Substitutions in an antibody Fv against an Acetobacteraceae phasin

The target was a phasin protein from Acetobacteraceae: MTHDFTPVPAGELVERLPASLQAAALNLHSQFRTFFLTVKDYRAAGQHGIARANARQADARMRDLETMVMTTFRADGPEIEALNWARRNEGKVRS

The starting Fv, numbered sequentially along each chain: VH: EVQLVQSGAEVKKPGESLKISCKGSGYTFTDYYIGWVRQMPGKGLEWMGIILPGLGVTRYSPSFQGQVTISADKSITTAYLQWSSLKASDTAMYYCARFGDYGDDENTLLWGQGTLVTVSS VL: DIVMTQTPLSSPVTLGQPASISCRSSQSLESYAGIERLSWLQQRPGQPPRLLIYEADNRASGVPDRFSGSGAGTDFTLKISRVEAEDVGVYYCMQDLGTTITFGGGTKVEIK

All structures and binding effects described here were computed rather than measured.

1. Judged against the starting design, VH Asp101Leu in CDR-H3 diminished predicted binding. The aspartate had only grazed target Arg56 and Gln57, and the leucine variant could not be placed reliably, so there were no new contacts to interpret. An acidic side chain may have suited the surroundings of that arginine better than a hydrocarbon, even without a salt bridge. The starting design remained the parent.

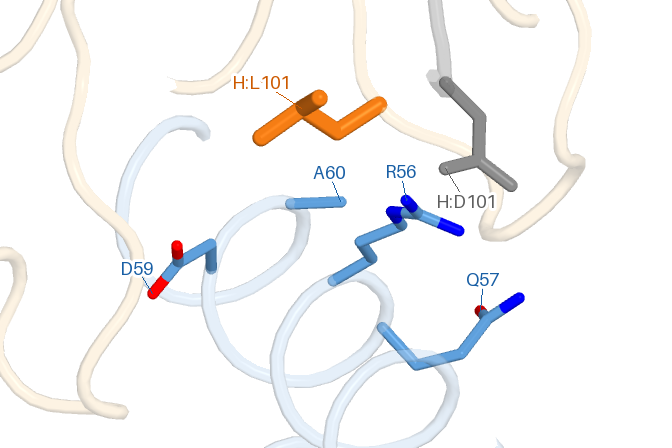
VH Asp101Leu near target Arg56 and Gln57, with the old side chain in gray, the new one in orange and target residues in blue. In every panel, a dashed line is a polar contact in that particular model; the text goes by what most predictions agree on, which may be fewer bonds.

2. Applied together, VH Phe99Thr and VL Tyr32Asp were predicted to be roughly neutral for binding. Neither residue at VH 99 in CDR-H3 made a lasting target contact. In CDR-L1, the tyrosine had rested against target Glu90 and Arg94, while the aspartate kept only the glutamate contact, putting two negative charges close together. The contacts did not explain why this was tolerated, and neither substitution was kept.

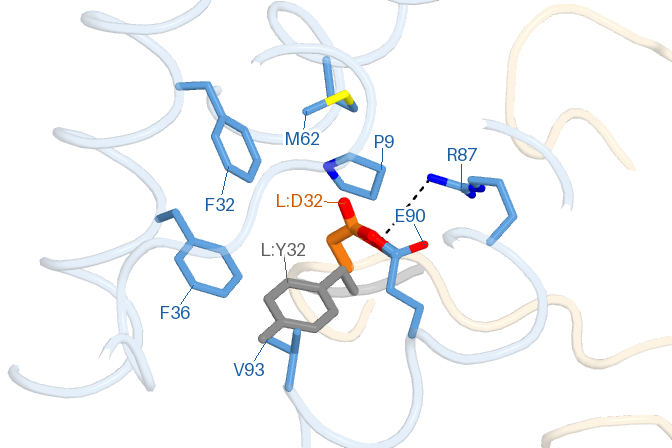
VL Tyr32Asp with target Phe32, Phe36, Arg87 and Glu90.

3. The variant with VL Gln27Trp and VL Ile35Leu, both in CDR-L1, gained predicted affinity. Where the glutamine had made no stable contact, tryptophan lay against target Arg87 and Arg88, a familiar pairing of an aromatic ring with arginine. The leucine retained contact with target Ala55 and traded target Asp59 for Arg56. In CDR-L3, the VL Gly98 backbone gained a hydrogen bond to target Arg63, and VL Thr99 reached target Glu66 and Thr67. Neither substitution could be credited alone, and both entered the parent.

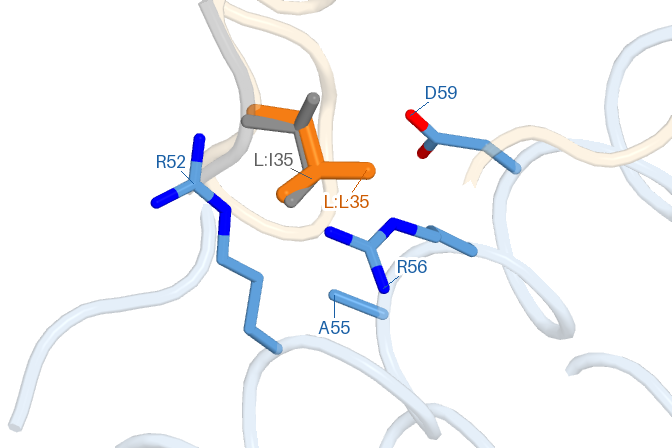
VL Ile35Leu beside target Arg52, Ala55, Arg56 and Asp59.

4. With VH Asn107Pro applied in CDR-H3, modelled binding was enhanced. The asparagine had not engaged the target consistently, whereas proline packed against target Arg56. The VH Asp105 backbone also gained a hydrogen bond to that arginine, and target Arg52 picked up packing from VL Leu35 and a hydrogen bond from VL Asn58. Proline restricts backbone motion, so it may have steadied a useful loop shape as well as adding nonpolar surface. It was carried forward.

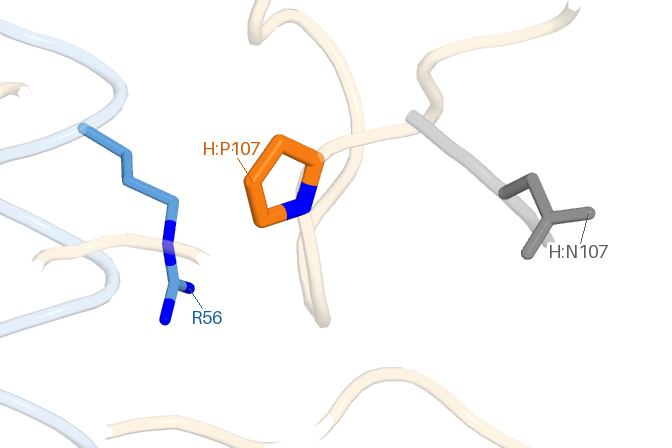
VH Asn107Pro at target Arg56, with the old binder laid onto the new pose.

5. For VL Gly34Ser with VL Arg37Tyr, the predicted consequence was much weaker binding. In the parent's CDR-L1, the glycine had brushed target Arg43, and the arginine had formed a salt bridge with target Asp59 despite the nearby positive charge of target Arg63. The variant gave no dependable bound structure. Losing the salt bridge was a plausible cause, but so was replacing a glycine, which permits backbone shapes that serine disfavors. Both substitutions were dropped.

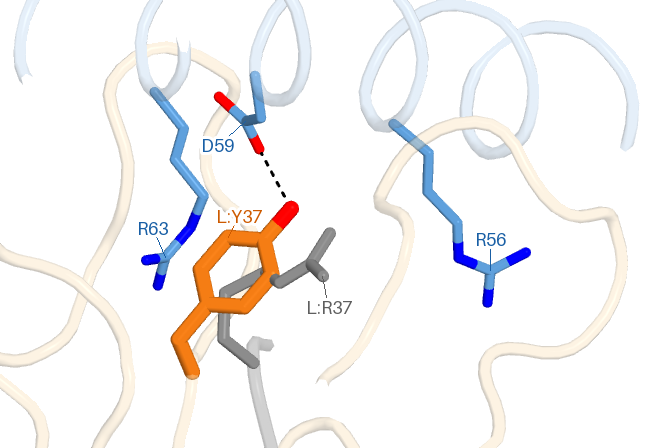
VL Arg37Tyr near target Arg56, Asp59 and Arg63.

6. Compared with the parent, VH Arg59Trp in CDR-H2 conferred improved predicted binding. The arginine had leaned on target Met70, and tryptophan covered both that methionine and target Thr71. A broad, uncharged ring probably matched this stretch of helix better than a flexible, charged chain. Elsewhere, VL Asp96 gained packing against target Arg63, while VL Thr99 lost touch with target Glu66. This variant became the parent.

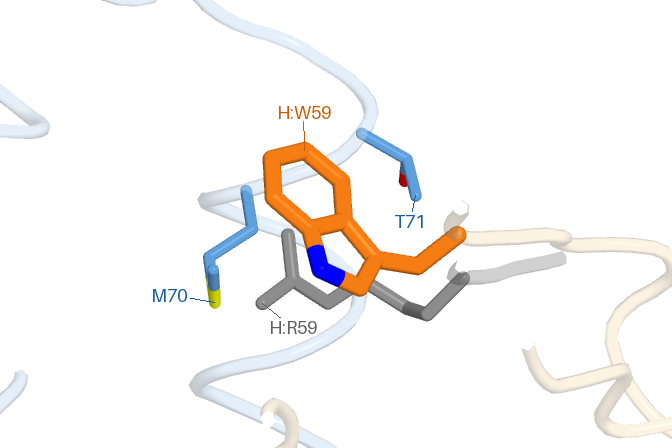
VH Arg59Trp with target Met70 and Thr71.

7. Applied to this parent, VH Asp101Glu, VH Pro107Glu and VL Leu97Asn were predicted to be detrimental. Both VH residues had by now been packing against target Arg56. Afterwards, VH Glu101 only skimmed target Ala60 and Arg61, and VH Glu107 had no persistent partner. VL 97 in CDR-L3 stayed marginal, near target Glu66. The salt bridge from VL Arg37 to target Asp59 also disappeared, as did VH Phe99 packing against target Arg63. A disturbed CDR-H3 was a reasonable explanation, although no single substitution could be blamed. None was kept.

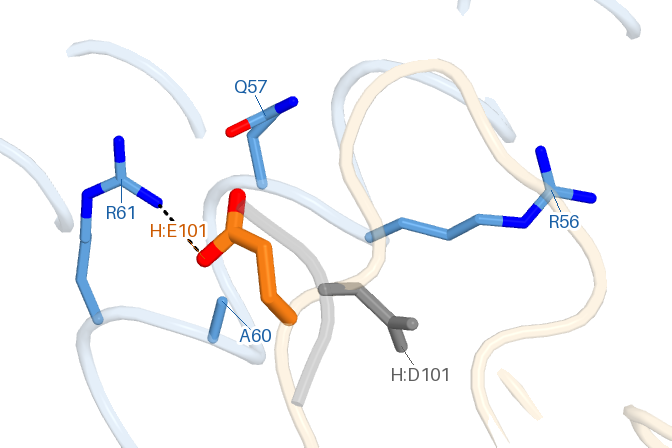
VH Asp101Glu among target Arg56, Gln57, Ala60 and Arg61.

8. The variant combining VH Leu52Lys, VL Asn58Glu and VL Ala60Tyr was predicted to gain affinity. In CDR-H2, lysine turned a glancing contact with target Asp64 into packing and a salt bridge. In CDR-L2, glutamate did the same at target Arg52, while VL 60 made no steady contact as either residue. VL Glu55 also gained packing against target Arg56. The new charge pairs seemed the likeliest source of the benefit, though neither was tested alone. All three substitutions were carried forward.

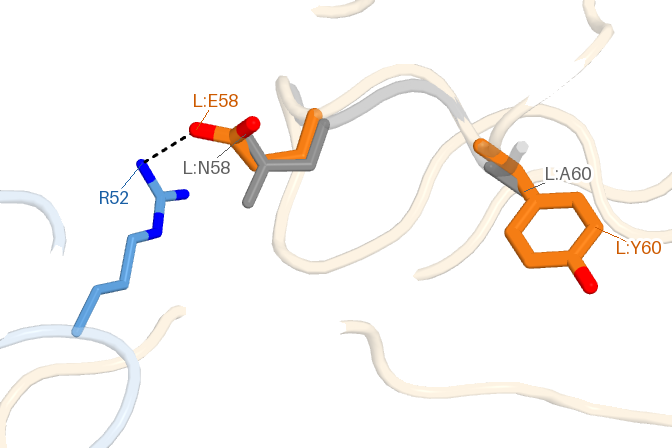
VL Asn58Glu and VL Ala60Tyr with target Arg52.

9. With VH Lys52Tyr and VL Ser31Arg applied, predicted binding was sharply reduced. The lysine had been paired with target Asp64, and the serine had hydrogen-bonded to target Asp59. No trustworthy arrangement emerged for the variant, so any explanation was tentative. Tyrosine could not supply the lysine's charge, and arginine may have been too long for the serine's place despite complementing the aspartate. The parent stayed as it was.

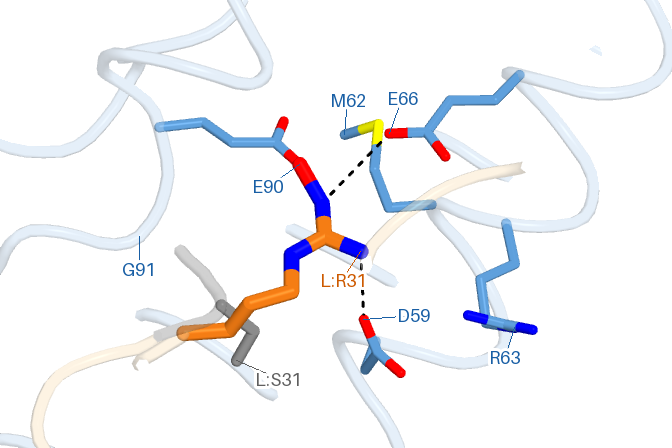
VL Ser31Arg near target Asp59, Met62, Arg63 and Glu66.

10. When VH Leu55Ile and VL Ala33Tyr were combined, computed binding worsened. The isoleucine in CDR-H2 touched target Asp64 and Met68, just as leucine had. The tyrosine in CDR-L1 kept alanine's backbone hydrogen bond to target Arg43 and its contact with target Ala55, and added target Phe32, Phe36, Ala58 and Asp59. VL Glu55 lost its packing against target Arg56, but the contacts did not clearly explain the decline. Wider contact was no guarantee of a better prediction, and the pair was discarded.

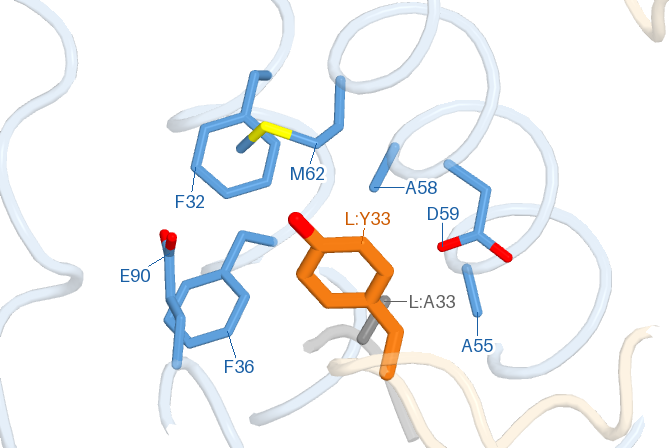
VL Ala33Tyr with target Phe32, Phe36, Ala55, Ala58 and Asp59.

11. Judged against the parent, VH Tyr33Asn in CDR-H1 lowered predicted binding. The tyrosine had packed against target Arg63 and Thr67 and hydrogen-bonded to target Asp64 and Thr67. Asparagine scarcely reached target Arg63 and Asp64, and VH Phe99 lost its contact with that arginine too. Gains at VH Val57 and VL Gly98 did not compensate. The site appeared to need the reach of a ring with a polar tip, and tyrosine was retained.

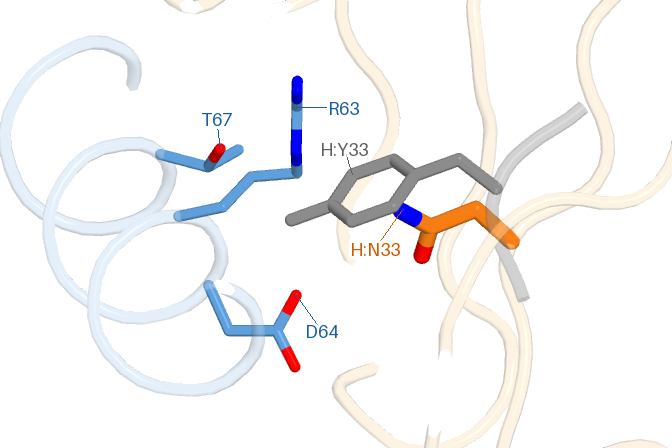
VH Tyr33Asn beside target Arg63, Asp64 and Thr67.

12. Applied alone, VH Tyr102Asn in CDR-H3 was predicted to be about neutral. The tyrosine had lain against target Ala60 and Arg61 and hydrogen-bonded to target Asp64, whereas asparagine made only a backbone hydrogen bond to target Arg61. New contacts from VL Tyr32 to target Val8 and from VL Gly98 to target Arg63 may have offset the loss. The same exchange thus mattered less here than at VH 33, but it was not adopted.

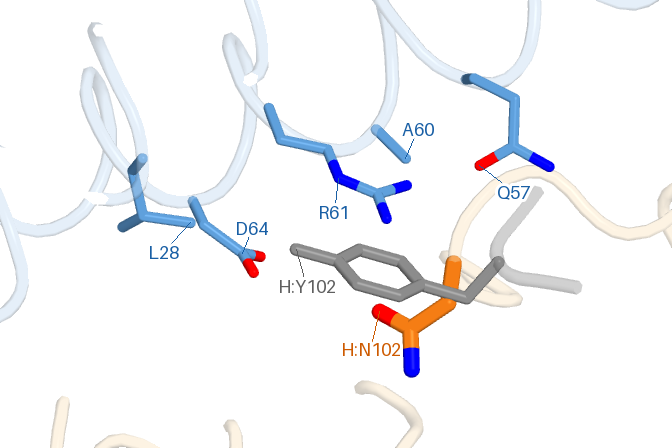
VH Tyr102Asn near target Ala60, Arg61 and Asp64.

13. The variant with VL Trp27Gln and VL Asp57Ser roughly kept the parent's predicted affinity. Restoring glutamine removed the packing against target Arg88, and serine in CDR-L2 gave up a salt bridge to target Arg52. The VL Glu55 backbone also lost its hydrogen bond there. These contacts seemed dispensable at this stage, in the case of target Arg52 perhaps because VL Glu55 and Glu58 still offered it negative charge. The parent was unchanged.

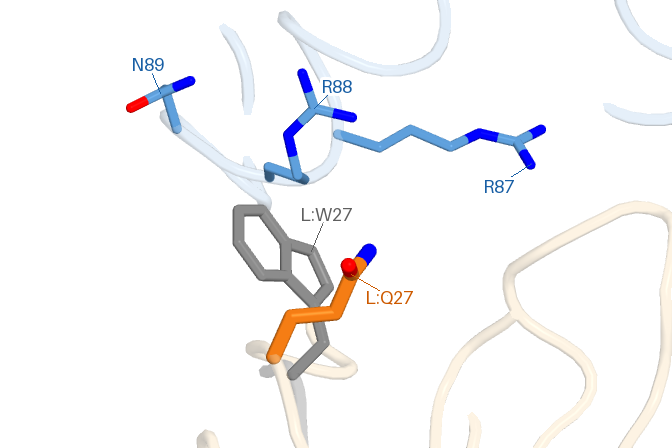
VL Trp27Gln with target Arg87, Arg88 and Asn89.

14. With VL Leu35Ile applied, modelled binding was essentially maintained. This reversion kept contact with target Ala55 and shifted from target Arg56 back to Asp59, while the VL Gly98 backbone gained a hydrogen bond to target Arg63. Either branched hydrophobic residue apparently fitted. Each half of variant 3 had now been reversed without a clear penalty, leaving the source of that earlier gain unresolved. Leucine stayed in the parent.

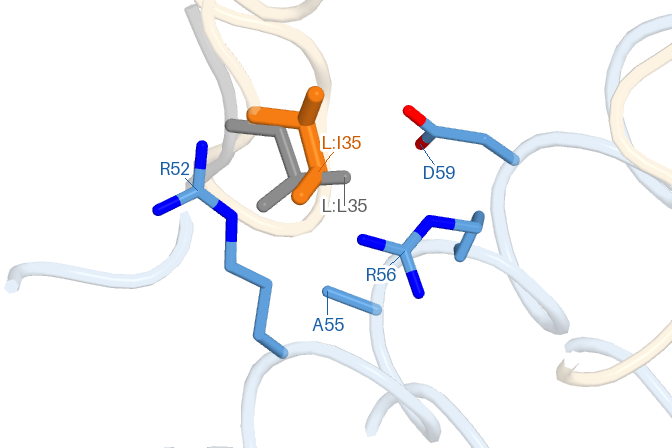
VL Leu35Ile beside target Arg52, Ala55, Arg56 and Asp59.

15. For VL Ser31Met together with VL Glu58Asp, predicted binding worsened greatly. Methionine replaced the serine's hydrogen bond to target Asp59 with simple packing, setting a nonpolar group against a carboxylate. The shorter aspartate kept the salt bridge to target Arg52 but lost the packing there. VL Glu55 also stopped packing against target Arg56, although VL Tyr32 gained contacts with target Glu66 and Gly91. Together with variant 9, this suggested that VL 31 suited a small hydrogen-bonding residue, but neither variant isolated it. Both substitutions were rejected.

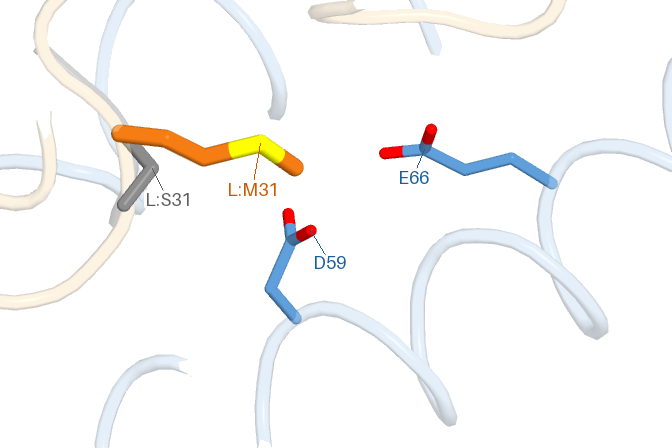
VL Ser31Met near target Asp59 and Glu66.

16. Relative to the parent, VL Glu55Ala in CDR-L2 conferred no appreciable change in predicted binding. The glutamate had packed against target Arg52 and Arg56 and formed salt bridges with both, and alanine preserved only the backbone hydrogen bond to target Arg52. Meanwhile, VL Glu30 gained a salt bridge to target Arg94, and VL Leu35 reached target Arg52. These gains, along with the neighboring VL Asp57 and Glu58, may have cushioned the loss. The substitution was not kept.

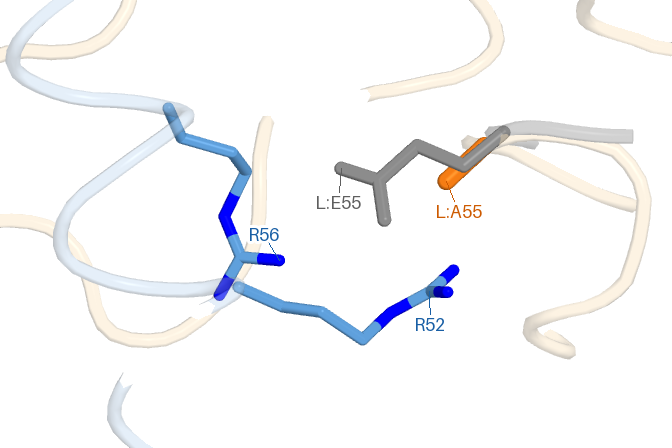
VL Glu55Ala with target Arg52 and Arg56.

The best design overall was variant 8, which carried VH Leu52Lys, Arg59Trp and Asn107Pro with VL Gln27Trp, Ile35Leu, Asn58Glu and Ala60Tyr. Its predicted binding was far better than that of the starting design, although confidence in the modelled interface was only moderate.

Its sequence was: VH: EVQLVQSGAEVKKPGESLKISCKGSGYTFTDYYIGWVRQMPGKGLEWMGIIKPGLGVTWYSPSFQGQVTISADKSITTAYLQWSSLKASDTAMYYCARFGDYGDDEPTLLWGQGTLVTVSS VL: DIVMTQTPLSSPVTLGQPASISCRSSWSLESYAGLERLSWLQQRPGQPPRLLIYEADERYSGVPDRFSGSGAGTDFTLKISRVEAEDVGVYYCMQDLGTTITFGGGTKVEIK

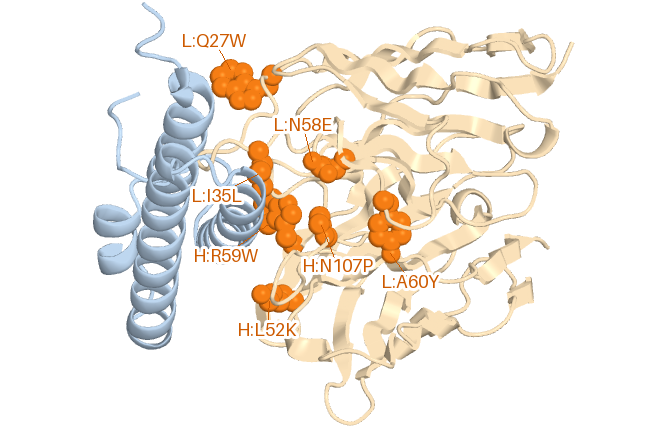
The whole final complex, with the target in pale blue, the binder in pale orange and the side chains that differ from the start as orange spheres.

The predictions favored a binder that matched the changing chemistry along the target's helical stretch from Arg52 to Thr71. Over the charged portion, that meant opposite charges: VL Glu58 at target Arg52, VL Arg37 at target Asp59, VL Asp96 at target Arg63 and VH Lys52 at target Asp64. Support for these pairs came from contacts or combined substitutions, as did the case for a small hydrogen-bond donor at VL 31. Single substitutions gave clearer support for proline at VH 107 against target Arg56, tyrosine at VH 33 across target Arg63, Asp64 and Thr67, and tryptophan at VH 59 over target Met70 and Thr71.

The predictions tolerated the changes tried at VH 99 and 102 and at VL 27, 32, 35, 55 and 57. They disfavored shortening VH Tyr33 and both variants that replaced VH Asp101. They also went against every variant that enlarged VL Ser31, Ala33 or Gly34, always alongside another substitution. The steepest predicted losses all involved replacing a polar partner of target Asp59, so the favored course was to keep VL Ser31 and Arg37 and leave the small CDR-L1 residues between them small.